# Fitting a nanobody to an SLH domain-containing protein

How can flexible loops cover an oily helical surface while accommodating the charged groups around it? This site, on an SLH domain-containing protein from unclassified Candidatus Gracilibacteria, mixes hydrophobic side chains with glutamate, lysine and arginine.

Target: MGITSRLEDNTTRQELVYMILAFLNKILKKNLNINNLKNAGVWNGQRPNDKVTGYEFTLMINKTKEVYKLK

Starting nanobody: QVQLVESGGGLVQAGGSLRLSCAASGRTDSIFRTGWFRQAQGKEREFVATIFDGGPLTYYTNSVKGRFTISRDDATNTVYLQMNSLKPEDTAIYYCAASTSFSFGFATGPEDYNYWGQGTQVTVSS

The two are predicted to dock like this:
Amino acid sequence: MGITSRLEDNTTRQELVYMILAFLNKILKKNLNINNLKNAGVWNGQRPNDKVTGYEFTLMINKTKEVYKLK
Amino acid sequence: QVQLVESGGGLVQAGGSLRLSCAASGRTDSIFRTGWFRQAQGKEREFVATIFDGGPLTYYTNSVKGRFTISRDDATNTVYLQMNSLKPEDTAIYYCAASTSFSFGFATGPEDYNYWGQGTQVTVSS
């Protein structure tokens, strides 16, 4: 809810995935690429230039937390 | 703490190019995003471009898309702004800024950045 209010309305699905990737690699010091996130189910690689919806944002964030054991 | 030093500004004719550099020092491992802002005389500071550390994501204000390119060299902790096809309306002081905290979004407001350089003047003559 509050997190989705920070995204620009035109943020694409691929852009959100790259934001997640930057966080995992820069802040949490992982060594991941976009294929790692696809294989983990964070996103399916489809419609990369479509605007991300609030529902999709929530699903991607929750899956990321589950896979990488985040709070 | 993080220190940012811009360089590469100058006087150039319309249609020309300049490359700005933003050299970061200090706790550069804490930088999440680096951005460029500009301020023309009598105007508010405005967003130009940003680049994320830890991945390839970049974002540009509409007026510079296709003309400006932001890039990062991790080995030297330096962010560049390549400015091509310059116009007189690009004349401004250009500021490098860094954010050391995570947030979603492209951080297009100056309030999203907590470290700033001193600025470098770019002047584009007609």

Every structure and outcome here is computed, and none is measured. Numbering runs sequentially along each chain, without an antibody scheme. Each swap changes the binder, and each variant is compared with the baseline, the best design so far.

## 1. What does Gly55→Ala do in CDR2?

Gly55 only grazes the target's Ala22. The swap is predicted to improve binding and joins the baseline. Alanine packs against the target's Tyr18, Leu21 and Ala22, so its methyl group probably fills a small hydrophobic gap.

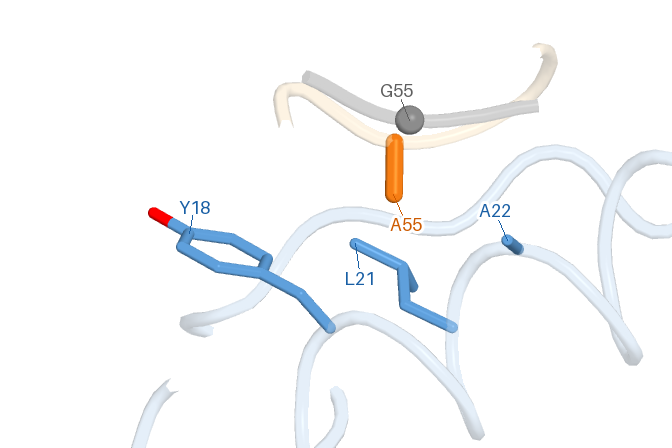
Gly55→Ala beside Tyr18, Leu21 and Ala22, with old side chains gray, new ones orange and target residues blue. Throughout, dashed lines are the polar contacts of just the one model drawn; the discussion ignores those that don't recur across predictions.

## 2. How do Asp53→Trp, Gly54→Ala and Ala107→Pro fare together?

In CDR2, Asp53 forms a salt bridge with the target's Lys26, and Gly54's backbone hydrogen-bonds to Asn25. In CDR3, Ala107 brushes the target's Glu8.

The variant comes out far behind in the prediction. Tryptophan packs on Lys26 and Ile27, and proline on Glu8, but both polar links disappear, along with the binder's Ala55 packing. Those losses may outweigh the gains, though no single swap can be blamed.

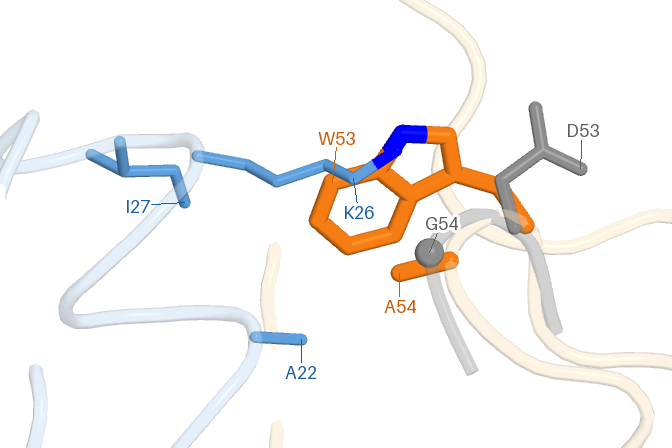
Asp53→Trp and Gly54→Ala near Ala22, Lys26 and Ile27, with the old binder laid onto the new pose.

## 3. What follows from Arg33→Asn, Phe52→Ser and Ala55→Gly?

Arg33, in CDR1, has no lasting target contact. In CDR2, Phe52 rests on the target's Met19 and Ala22, and Ala55 on Tyr18, Leu21 and Ala22.

The trio is expected to hurt greatly, and the binder cannot be placed reliably. Stripping hydrophobic surface from CDR2 is a plausible cause.

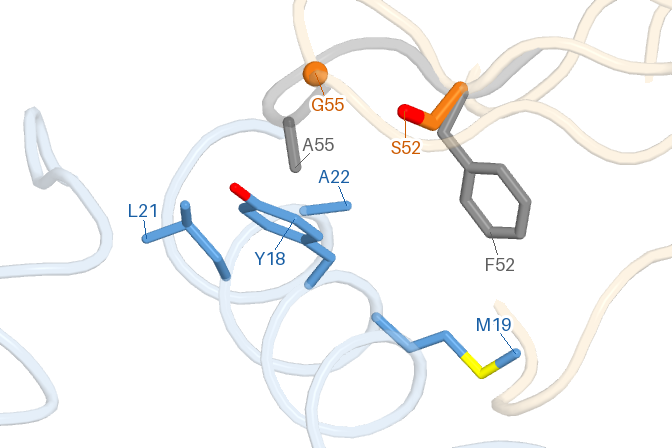
Ala55→Gly and Phe52→Ser near Tyr18, Met19, Leu21 and Ala22, with the variant laid onto the earlier pose.

## 4. What about Ala107→Pro alone?

Ala107 lies just within reach of the target's Glu8. This swap is predicted to impair binding severely. Proline merely skims the target's Arg6, while CDR2 loses packing on Lys26 and Tyr18 and its bond to Asn25. Proline's restricted backbone may alter how the whole binder sits.

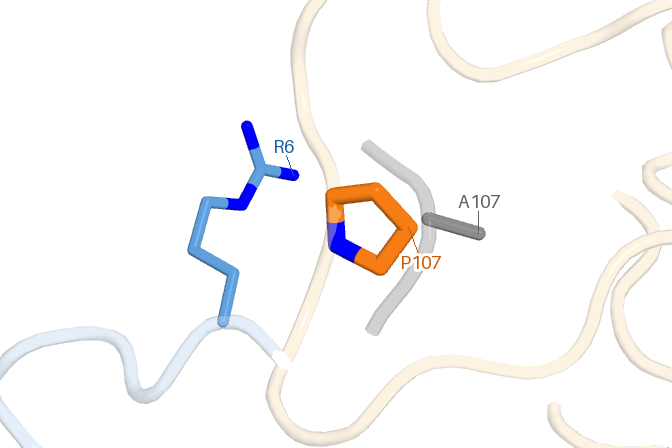
Ala107→Pro beside Arg6.

## 5. How do Gly54→Ser, Pro56→Leu and Gly105→Ser combine?

Gly54 bonds to the target's Asn25, Pro56 lies against Tyr18, and CDR3's Gly105 lightly touches Arg6, Leu7, Glu8 and Met19.

The prediction puts this variant far behind, with no dependable placement. Glycine and proline shape turns, so replacing them may distort the loops.

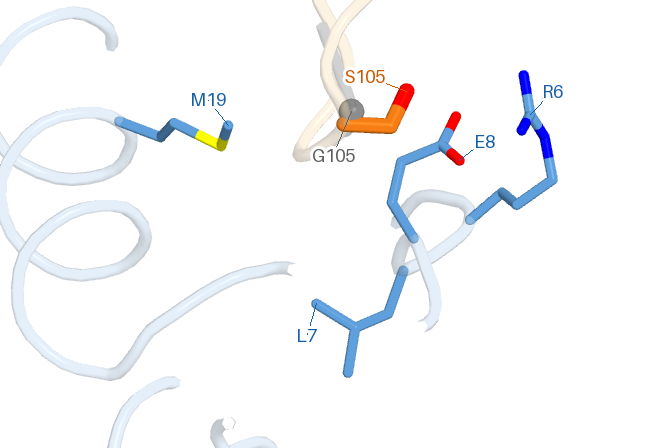
Gly105→Ser near Arg6, Leu7, Glu8 and Met19.

## 6. What does Gly54→Ala do by itself?

Gly54 supplies the backbone bond to the target's Asn25. The swap is expected to hurt. Alanine packs on Lys26, but that bond vanishes and the binder's Ala55 leaves Leu21 and Ala22. In this baseline, the added methyl seems to displace the loop.

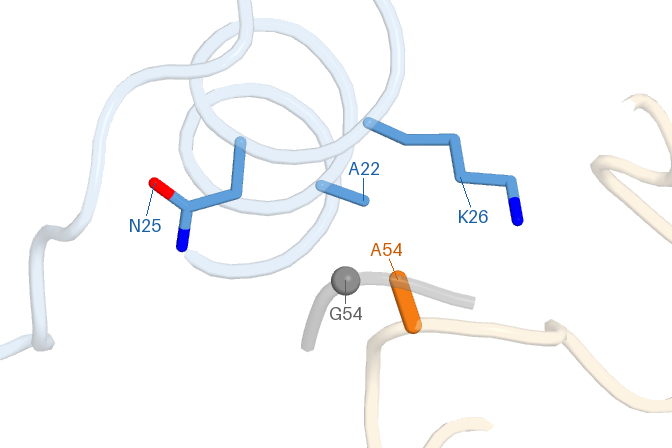
Gly54→Ala near Ala22, Asn25 and Lys26.

## 7. Does Asn114→Asp matter?

Asn114, in CDR3, makes no steady contact with the target. Predicted binding stays about level, and the baseline stands. Aspartate finds no partner either, which probably explains the indifference to its charge.

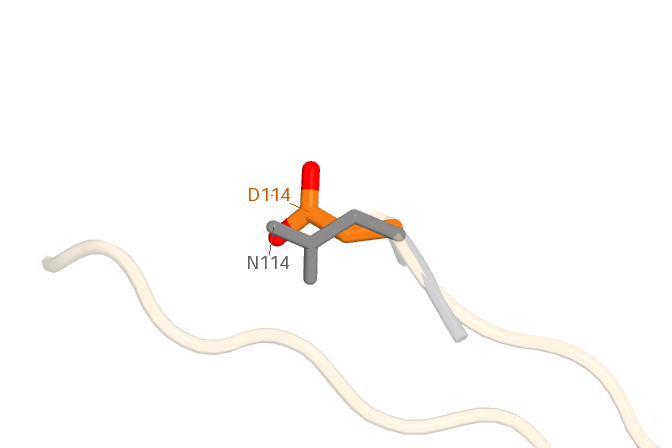
Asn114→Asp, with no target residue close enough to draw.

## 8. How does Phe106→Met compare?

CDR3's Phe106 packs on the target's Glu8, Glu15 and Met19, and its backbone bonds to Glu8. Methionine comes out far behind in the prediction. It keeps Glu15 and Met19 but loses Glu8, suggesting that a flexible chain covers this surface less well than a flat ring.

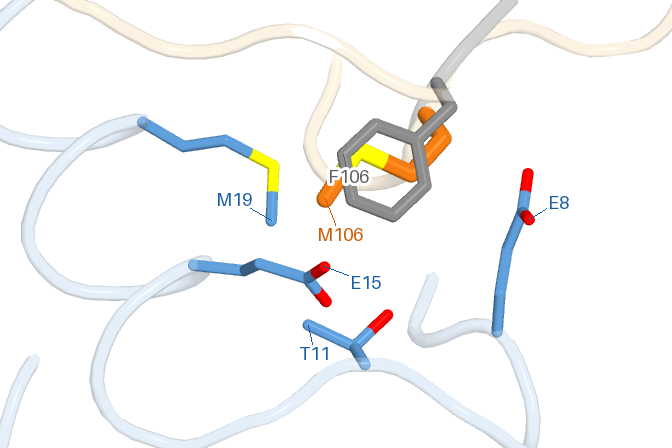
Phe106→Met among Glu8, Thr11, Glu15 and Met19.

## 9. What happens with Leu57→Val?

CDR2's Leu57 spans the target's Glu15, Tyr18 and Met19. The swap is predicted to impair binding sharply. Valine reaches only Tyr18, and neighboring binder residues lose Asn25 and Leu21. It is probably too short to bridge this patch.

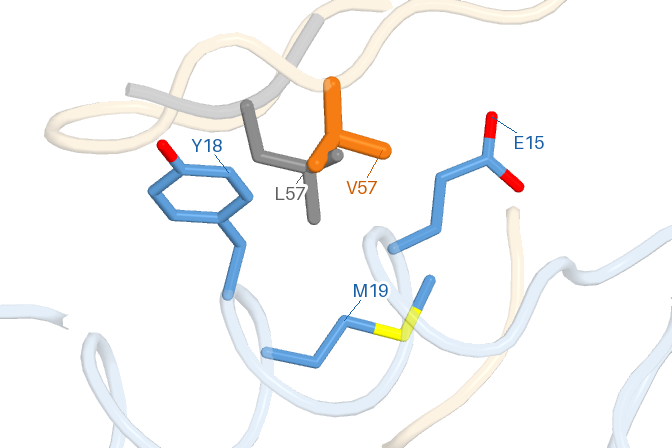
Leu57→Val beside Glu15, Tyr18 and Met19.

## 10. Where does Ala55→Thr lead?

Ala55 nestles against the target's Tyr18, Leu21 and Ala22. Threonine is expected to hurt considerably. It loses Leu21, the binder's bond to Asn25 goes, and CDR1's Asp29 switches from the target's Lys26 to Lys29. A gap that suits a methyl may be too tight for a branched, polar group.

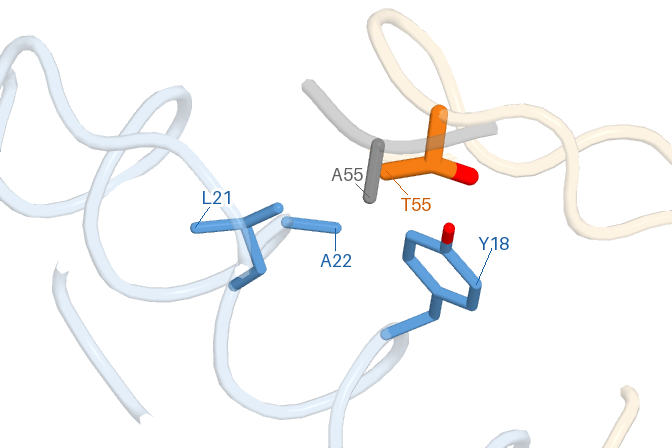
Ala55→Thr beside Tyr18, Leu21 and Ala22.

## 11. What is the effect of Gly105→Ile?

Gly105 passes lightly over the target's Arg6, Leu7, Glu8 and Met19. In the prediction, this variant falls far behind. Isoleucine reaches the target's Met19, Ile20 and Phe57, but the binder shifts. Its Phe104 already covers those residues in the baseline, so the newcomer may compete for occupied space.

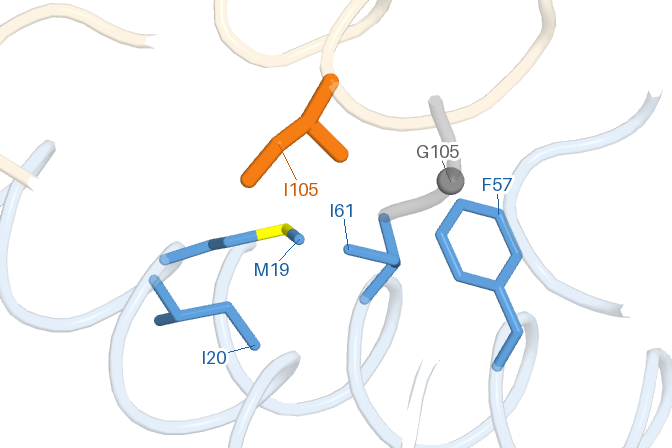
Gly105→Ile near Met19, Ile20, Phe57 and Ile61, with the old binder laid onto the new pose.

## 12. Does Arg33→Val make a difference?

Arg33 has no regular partner on the target. The swap is expected to help and enters the baseline. Valine has no partner either, but the binder's Asp112 gains a salt bridge with the target's Arg6. Removing a positive charge might free Asp112, though the contacts do not establish why.

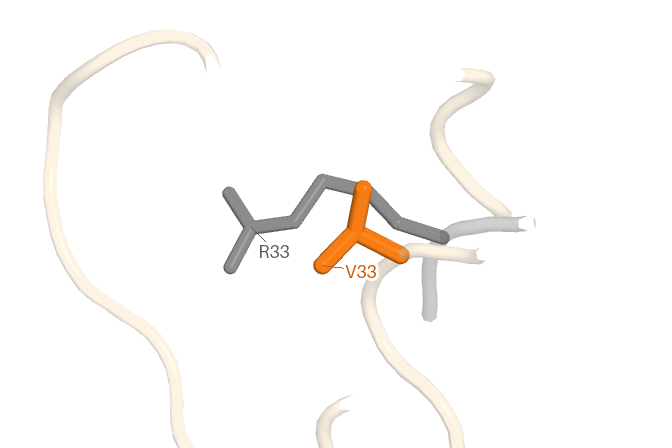
Arg33→Val, with no target residue within drawing range.

## 13. What do Phe52→Trp, Gly54→Ala and Ala107→Pro do as a set?

Phe52 covers the target's Met19 and Ala22, Gly54 bonds to Asn25, and Ala107 now has no steady contact.

The variant comes out ahead in the prediction, and all three swaps carry forward. Tryptophan retains Met19 and Ala22, alanine gives up the Asn25 bond, and proline packs on the target's Thr4. The binder's Tyr59 gains Asn10, and its Phe102 gains Met1 and a backbone bond to Gly2, although Ala55 loses Tyr18 and Leu21.

Two of these swaps were predicted to hurt individually on the earlier baseline. The larger ring, Val33 or both may change how they fit, but no variant isolates the cause.

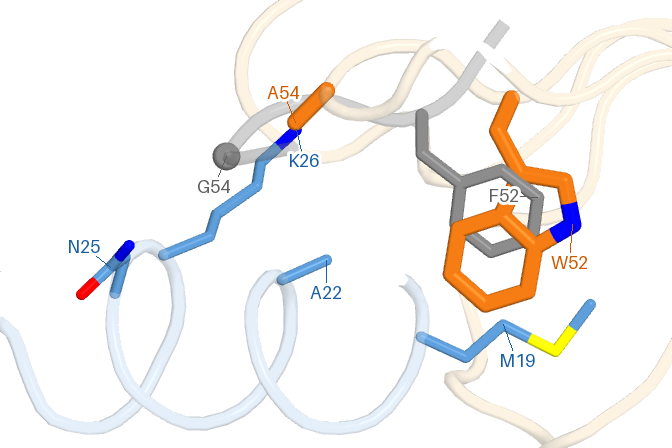
Phe52→Trp and Gly54→Ala near Met19, Ala22, Asn25 and Lys26.

## 14. How does Leu57→Lys play out?

Leu57 still lies across the target's Glu15, Tyr18 and Met19. Lysine is predicted to impair binding greatly. It forms a salt bridge with Glu15 and hydrogen bonds to Asn10 and Thr11, yet leaves Tyr18 as the binder shifts. Exposed polar links, which compete with water, may not repay the disrupted packing.

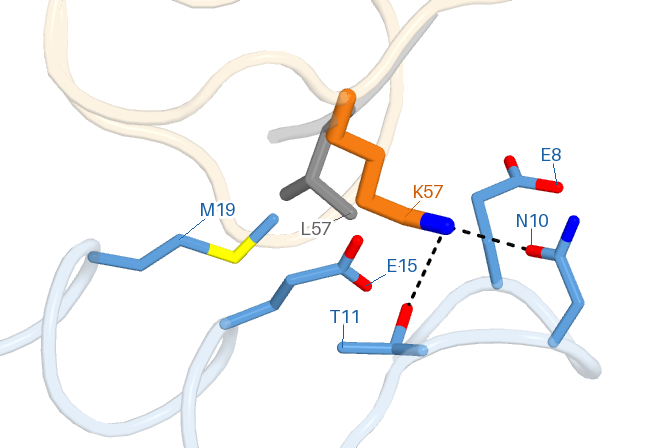
Leu57→Lys near Asn10, Thr11, Glu15 and Met19, with the old binder laid onto the new pose.

## 15. Does Asn114→Asp matter on this baseline?

Asn114 remains clear of the target. Predicted binding again hardly changes, and asparagine stays. Aspartate also makes no steady contact, so the position seems peripheral.

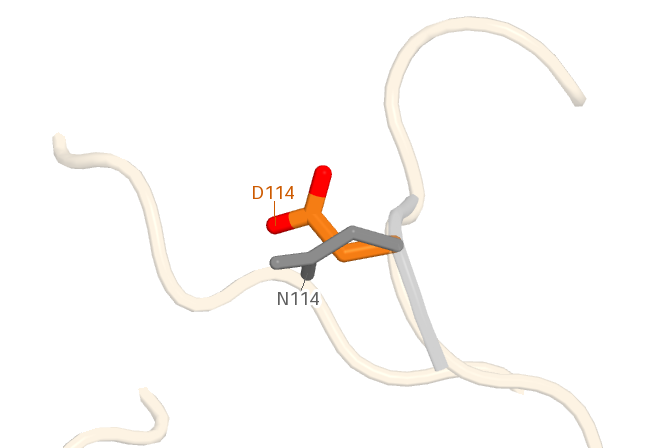
Asn114→Asp, with no target residue near enough to show.

## 16. What comes of Phe104→Ile?

CDR3's Phe104 packs among the target's Met1, Leu16, Met19, Ile20, Phe57 and Ile61, while its backbone bonds to Gly2 and Thr4.

The swap is expected to hurt badly. Isoleucine gains Ile3 but loses Met1, Ile20, Ile61 and the Gly2 bond, and the binder shifts. The smaller side chain probably underfills this pocket.

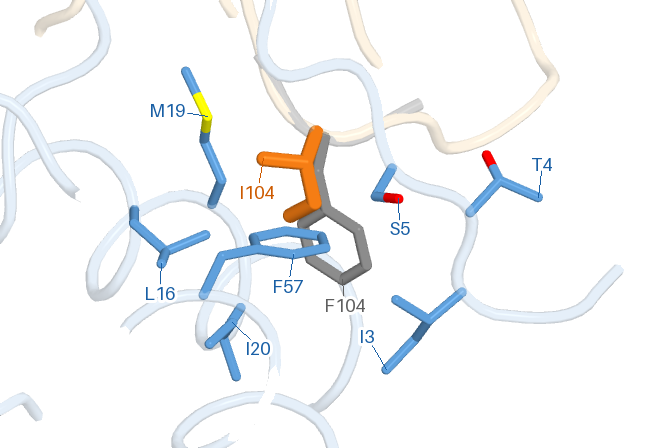
Phe104→Ile near Ile3, Thr4, Leu16, Met19, Ile20 and Phe57.

## What the predictions favor

The best design is variant 13, carrying Arg33→Val, Phe52→Trp, Gly54→Ala, Gly55→Ala and Ala107→Pro. It comes out far ahead of the start in the prediction, with a confidently modelled interface.

Final nanobody: QVQLVESGGGLVQAGGSLRLSCAASGRTDSIFVTGWFRQAQGKEREFVATIWDAAPLTYYTNSVKGRFTISRDDATNTVYLQMNSLKPEDTAIYYCAASTSFSFGFPTGPEDYNYWGQGTQVTVSS

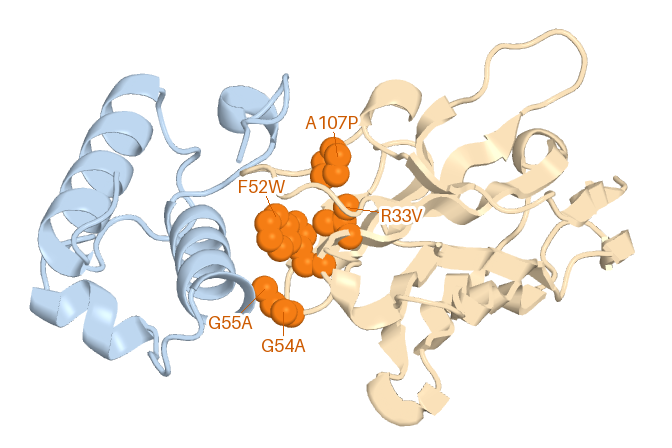
The final complex, with the target pale blue, the binder pale orange and side chains that differ from the start as orange spheres.

The predictions favor broad hydrophobic coverage around the target's Met19. On the binder, that means phenylalanine at 104 in the pocket, phenylalanine at 106 over Glu15 and Met19, leucine at 57 reaching Tyr18, and an aromatic ring at 52. At the edges, the binder's Asp53 pairs with the target's Lys26, and the CDR3 backbone bonds to Gly2 and Thr4.

They also favor valine over arginine at binder position 33 and small residues at 55 and 105, while Ala54 and Pro107 are supported only alongside Val33 and Trp52. Avoid shrinking the hydrophobic anchors, crowding the turns or trading Leu57's packing for a charge pair.